# A minibinder against an LprI-like protein, swap by swap

The starting design is a 78-residue, three-helix minibinder that lies against a largely helical surface of a lysozyme inhibitor LprI-like N-terminal domain-containing protein from Rhodobacterales. All structures and binding outcomes here are computed predictions, not laboratory measurements.

Target: MRGGRIFGIGMALLLAARPAVAQDILYSDDATRACLTAAQDSVAQEACIGASANACMSANDLGGTTMGMGGCLDREYQYWDGLLNAYYQTAIARAKKMDAEVRAYTPEAAVAEQTLREMQRAWIPYRDAACDFERAQWGGGTGGGPAAVGCLMRMTGEQALSLGRFGYGQ

Starting design: MSSKQLFDLFRGFITGFLRKIIRKGPTKVTEEQARSLYESFYDSLKKEGIKADDFDFKTFQKELNKYFKEIKERRERR

The two are predicted to dock like this:
Amino acid sequence: MRGGRIFGIGMALLLAARPAVAQDILYSDDATRACLTAAQDSVAQEACIGASANACMSANDLGGTTMGMGGCLDREYQYWDGLLNAYYQTAIARAKKMDAEVRAYTPEAAVAEQTLREMQRAWIPYRDAACDFERAQWGGGTGGGPAAVGCLMRMTGEQALSLGRFGYGQ
Amino acid sequence: MSSKQLFDLFRGFITGFLRKIIRKGPTKVTEEQARSLYESFYDSLKKEGIKADDFDFKTFQKELNKYFKEIKERRERR
């Protein structure tokens, strides 16, 4: 038997198992990033909020539990919190540039940086209170935790997108 | 369940249930507060039938203080 010998090494290579590396929680920002890339207006962008948390909940055996939902939602909340911080810095830089230009013509109207900072300082405690109220509507029920985290994710994502549109002239 | 997965659940638990207390409370968690949170977290896992390896208390307290520091730093960046 001469023809059958040759495939032995080739068959072993073709049958080599792929290494499977299981992550602890199957979370990635990819679903949200892909959604944002395809979005063509602000309504479509805001509809992207939750995409990665939903993918996480679908990919994990714990995704139907309140603890698992809270974990997945918190991961996407951290994504939006990071973007909010970055977009806020870009928005501040643009507001400063606008004020410098406005100051040459109408100095009393050069308040974009000041009002942006005041808005963000007011928004943070408002978001926190709104999400505390959303939790309180559960009356101590187990869904309250995920509801609060989902509220934080949603409101932080909306604010991040709003500041991003201003900072980049969108 | 791995330690990383357990930390992801823990962060979501703290964010959802204790964020108001962390926001208004001290910048550093006392051992009493950390032990109370440790017990509450594992009680919540038990109620949902989630089996998890225990963190030792010192590791849990270290991660909780790290989370407090991260929250404070994010808010200061505005």

Residues belong to the binder unless marked as the target's. Helix 1 supplies much of the interface, with D8, R19 and R23 forming salt bridges to target R75, D128 and D132. F13, F41, L45 and I50 gather around target M67, while E48 hydrogen-bonds to the backbone there. On helix 3, R74 pairs with target D81. Each mutant is built on and compared with the baseline, the best design so far.

## M1F and S44Y

N-terminal M1 grazes target L62, and S44 on helix 2 grazes target M67. The predicted effect of making both aromatic is strongly negative. No reliable pose emerges; added bulk may be responsible, but the swaps cannot be separated.

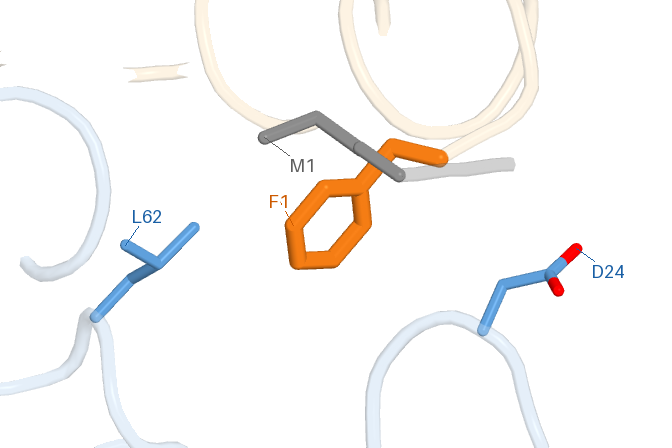
M1F overlaid on the baseline pose, with the old side chain gray, the new one orange, and target D24 and L62 blue. Only one of the repeated predictions is pictured each time, with dashes for its possible hydrogen bonds; the text goes by what most predictions agree on, which may be fewer bonds.

## K20N and E48M

K20 on helix 1 has no lasting contact, whereas E48 on helix 2 hydrogen-bonds to target T66 and M67. This mutant is predicted to bind far more weakly, and its placement is uncertain. Methionine cannot reproduce glutamate's hydrogen bonds, a plausible cause, although K20N may contribute.

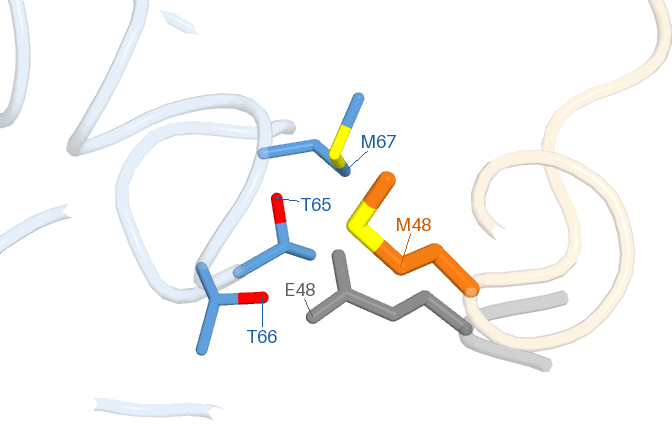
E48M overlaid on the baseline pose beside target T65, T66 and M67.

## K20R

The unengaged K20 now becomes arginine alone. The swap is expected to enhance affinity and enters the baseline. R20 forms a salt bridge with target D132, probably because its longer side chain and broad guanidinium group reach the carboxylate more readily. Elsewhere, R11 gains a salt bridge to target D74.

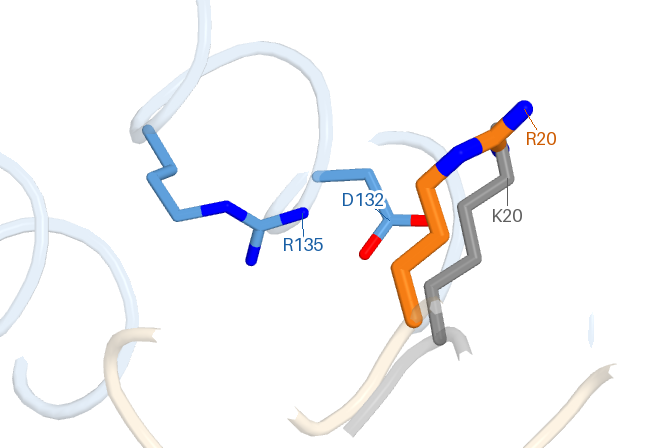
K20R with target D132 and R135.

## G16I

G16 on helix 1 lightly brushes target R135, G144, G145, A148 and V149. With isoleucine there, the mutant is far inferior by the score. The complex cannot be modelled with confidence, suggesting that this baseline's pose leaves too little room for a branched side chain.

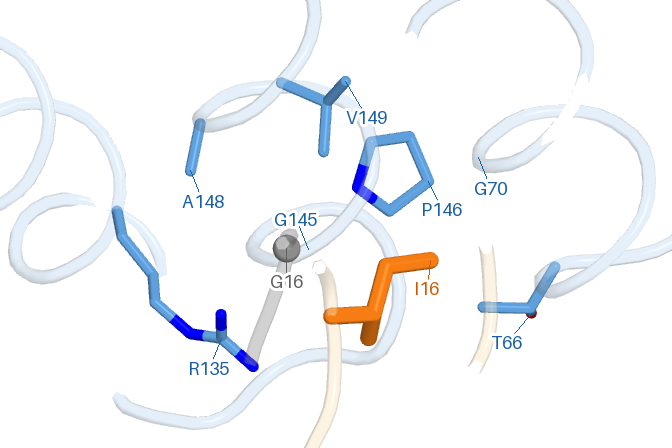
G16I with target R135, G145, A148 and V149.

## F17Y and E48V

F17 on helix 1 rests on target G145, and E48 hydrogen-bonds to target T66 and M67. Together the swaps are expected to reduce affinity sharply. Y17 adds hydrogen bonds to target R135 and T142, but V48 only lies against target L62. Losing the glutamate's bonds may outweigh the additions, though neither swap is isolated.

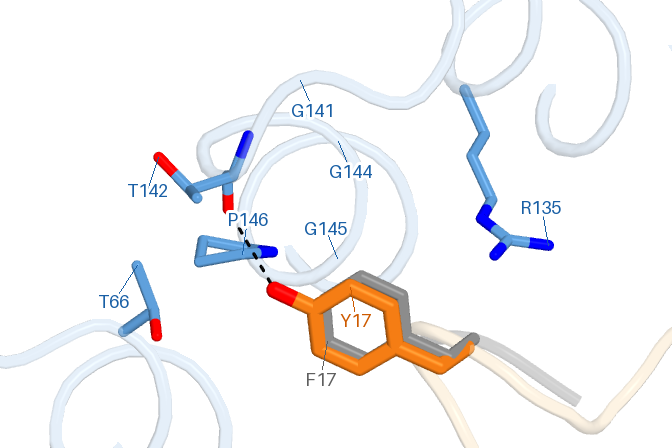
F17Y with target R135, T142 and G145.

## M1P and K4R

M1 lies against target Q23 and D24, while K4 on helix 1 sits near the like-charged target R75. Predicted binding is essentially unchanged, and the baseline stands. P1 makes no persistent contact and R4 only skims target R75, so the methionine's contacts appear dispensable.

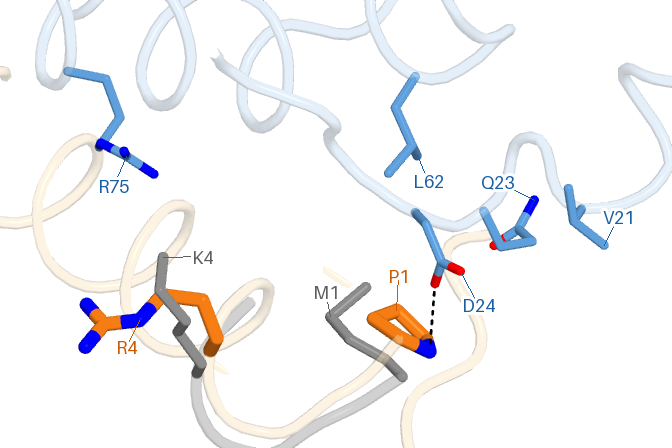
M1P and K4R with target Q23, D24 and R75.

## D43K

This swap reverses the charge of D43, a helix 2 residue without a stable target partner. The predicted effect is neutral, and D43 stays. K43 also finds no partner, which probably explains the indifference.

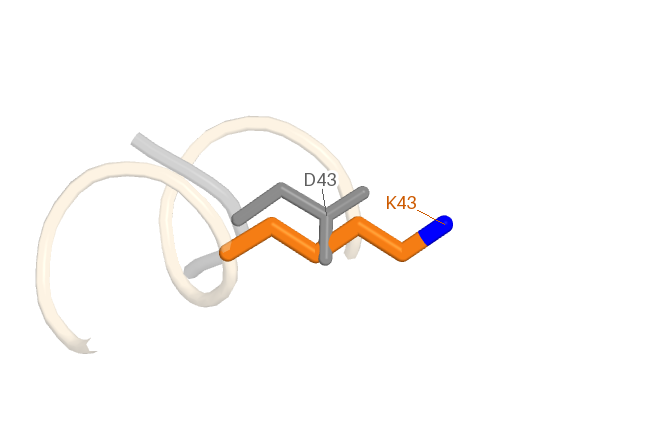
D43K, with no target residue near enough to draw.

## M1K

Lysine replaces M1, which contacts target Q23 and D24. The mutant is predicted to bind much more weakly. K1 moves to target L62, the pose shifts, and D8 and I50 lose packing against target R75 and T65, respectively. Since proline is tolerated in the earlier pair, this rearrangement is a likelier cause than the absence of methionine.

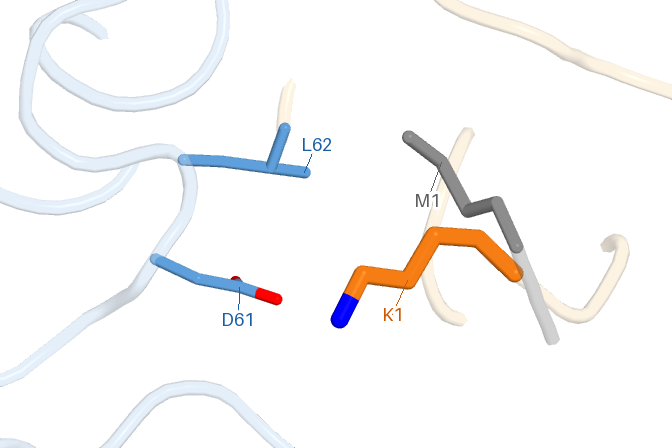
M1K with target D61 and L62, the old binder overlaid on the new pose.

## I50R and R78K

Loop residue I50 nestles against target L62, T65 and M67, and C-terminal R78 leans on target Y88. The pair has a large negative predicted effect and yields no dependable pose. Placing a charge in a mostly hydrophobic patch seems the more disruptive change, but R78K cannot be excluded.

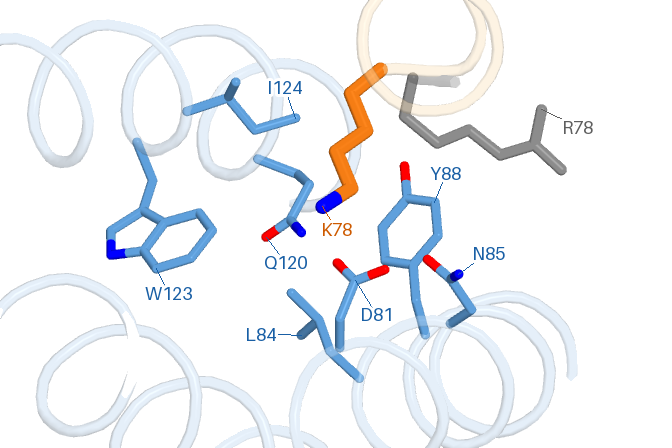
R78K overlaid on the baseline pose near target D81, Y88 and I124.

## R77N and R78Q

R77 on helix 3 forms a salt bridge with target D81, and R78 touches target Y88. Replacing both with neutral amides leaves the design level by the score, so neither is kept. N77 disengages and Q78 settles against target I124, suggesting that these terminal charges are not essential.

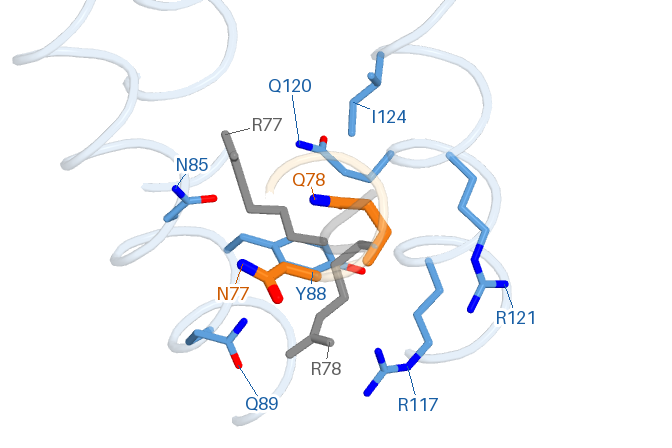
R77N and R78Q with target N85, Y88 and I124.

## R74K and R75Y

On helix 3, R74 pairs with target D81, while R75 just reaches target D128. The mutant is predicted to bind more tightly, and both swaps join K20R in the baseline.

K74 preserves the salt bridge, and Y75 has no consistent contact. The pose shifts, bringing F10 onto target M67 and F13 onto target T66 and G70, and parting K4 from the like-charged target R75. The benefit may come from this reseating of helix 1, since the swapped residues' own contacts do not explain it.

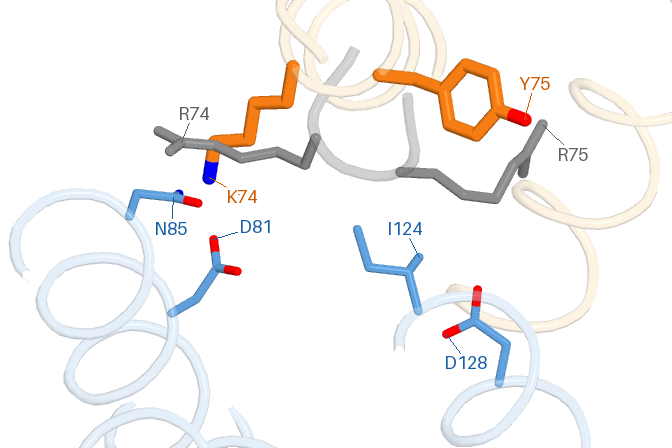
R74K and R75Y with target D81, N85, I124 and D128.

## E48Q

E48, now hydrogen-bonded to target T65, T66 and M67, becomes its neutral amide counterpart. The swap is expected to reduce affinity. Q48 retains the bonds to target T65 and the backbone of target T66 and M67, but loses the one to the target T66 side chain. A carboxylate probably suits this site better because the start of a helix exposes backbone NH groups that favor negative charge.

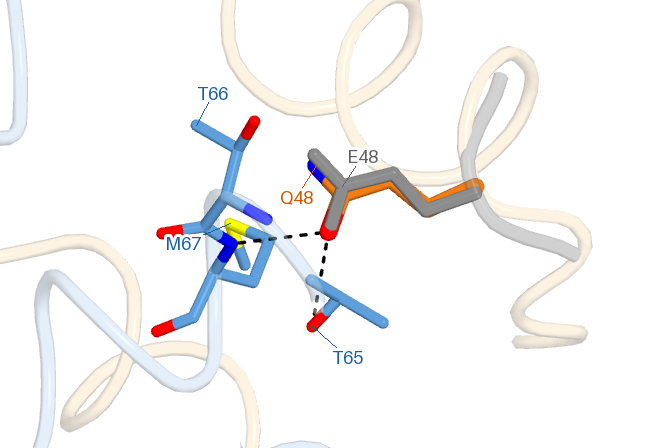
E48Q with target T65, T66 and M67.

## L9F

L9 on helix 1 fits against target I25 and M67. Phenylalanine is greatly inferior by the score, leaving the binding mode unresolved. Both side chains are hydrophobic, so the ring's size and rigidity are the likely problem.

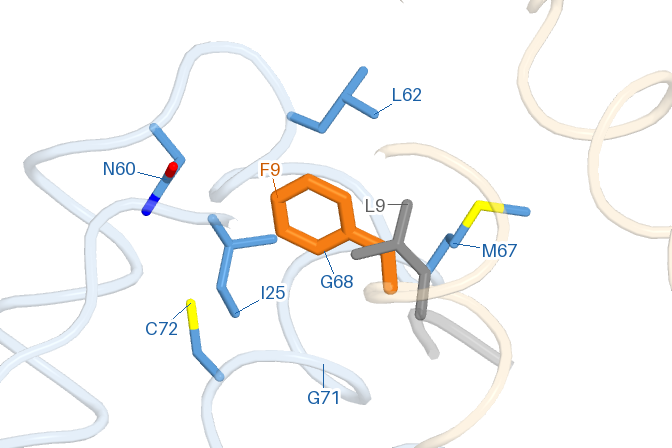
L9F with target I25, L62 and M67.

## F13Y and L45Y

F13 on helix 1 sits among target T66, M67, G70, G145, P146 and V149, and L45 on helix 2 touches target M67. Much weaker binding is predicted for the double tyrosine mutant. Y13 hydrogen-bonds to the backbone of target T66 and Y45 still meets target M67, but F41 loses its contact with that methionine. Larger, more polar side chains may unsettle this hydrophobic cluster, through either swap or both.

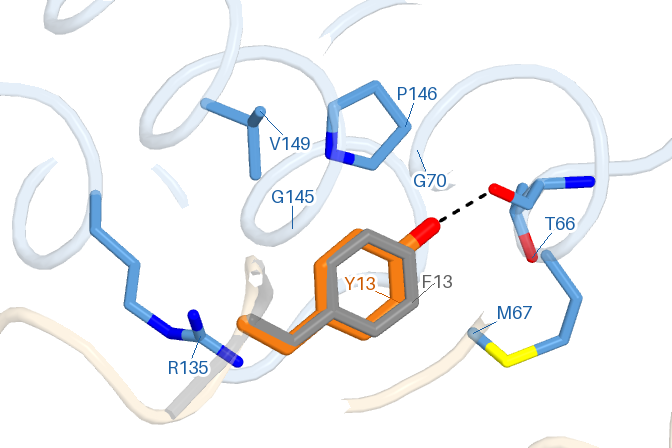
F13Y with target T66, M67, P146 and V149.

## M1F

Phenylalanine is introduced alone at M1, which now rests on target A22. The predicted effect is negative. F1 spreads across target A22, Q23 and L62, while T15 loses contact with target L152. As with lysine, reaching toward target L62 may disturb the seating of helix 1.

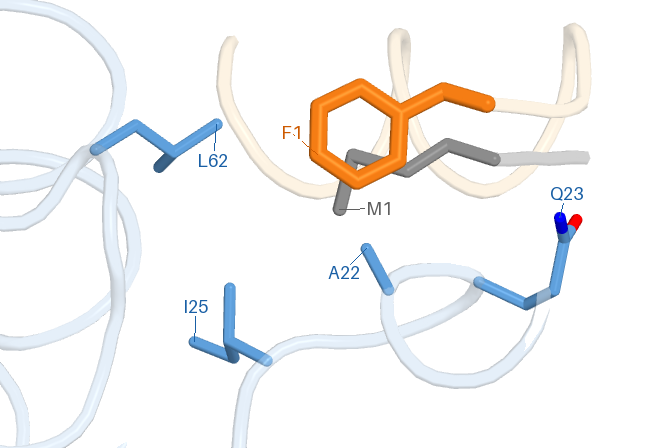
M1F with target A22, Q23, I25 and L62.

## F10A and E48L

F10 on helix 1 touches target M67, and E48 hydrogen-bonds to target T65, T66 and M67. These swaps are expected to reduce affinity severely, and no trustworthy pose results. Leucine's inability to make those bonds fits the other position 48 mutants, although removing the F10 ring may also matter.

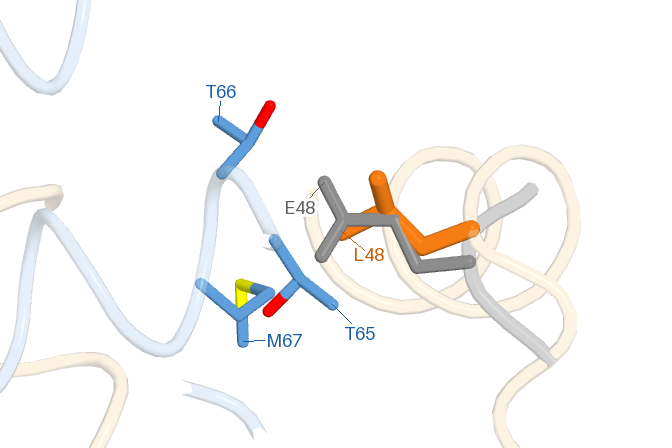
E48L overlaid on the baseline pose beside target T65, T66 and M67.

## G16I and T30S

In this baseline G16 only brushes target D132, and loop residue T30 has no regular target contact. The mutant is superior by the score, and both swaps are kept.

I16 packs against target D128, C131, D132 and L152, and R19 gains packing on target D128, although F10 and F41 leave target M67. S30 remains unengaged, which points to I16 without isolating it. G16I is strongly unfavorable on the earlier baseline, where position 16 faces target G145 and its neighbors. The pose shift accompanying R74K and R75Y plausibly moves it to a site with room for isoleucine.

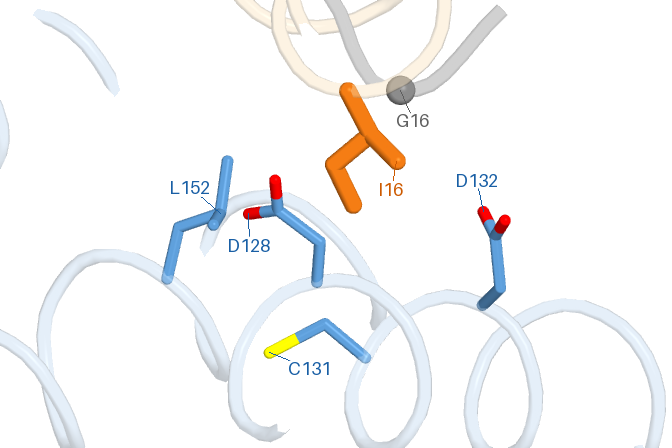
G16I with target D128, C131, D132 and L152.

## The final design

The best design carries G16I, K20R, T30S, R74K and R75Y, and is predicted to bind far more tightly than the start, with a confidently modelled interface.

Final sequence: MSSKQLFDLFRGFITIFLRRIIRKGPTKVSEEQARSLYESFYDSLKKEGIKADDFDFKTFQKELNKYFKEIKEKYERR

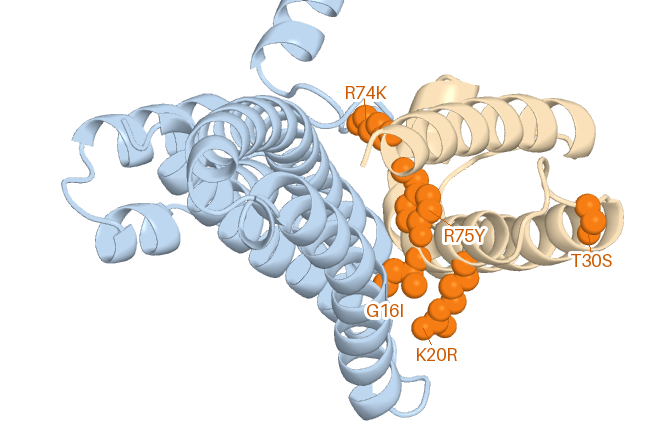
The final complex, with the target pale blue, the binder pale orange and the changed side chains as orange spheres.

## What this target wants from a binder

The predictions favor a binder whose first helix carries both hydrophobic packing and positive charge. L9 and F13, supported by loop residue I50, cover target M67, and F13 extends to target P146 and V149. Arginines at 19, 20 and 23 meet target D128 and D132, with arginine preferred over lysine at 20, while R11 pairs with target D74. Isoleucine at 16 appears useful when the pose directs it toward target C131 and L152.

On helix 2, glutamate is favored at 48 to hydrogen-bond with target T65, T66 and M67; even glutamine falls short. On helix 3, either lysine or arginine at 74 can pair with target D81.

The predictions argue against phenylalanine at 9 and lysine or phenylalanine at 1. Paired swaps also caution, less certainly, against hydrophobic residues at 48, tyrosines at 13 and 45, and arginine at 50. Positions 43, 77 and 78 tolerate the changes tried, without predicted gain.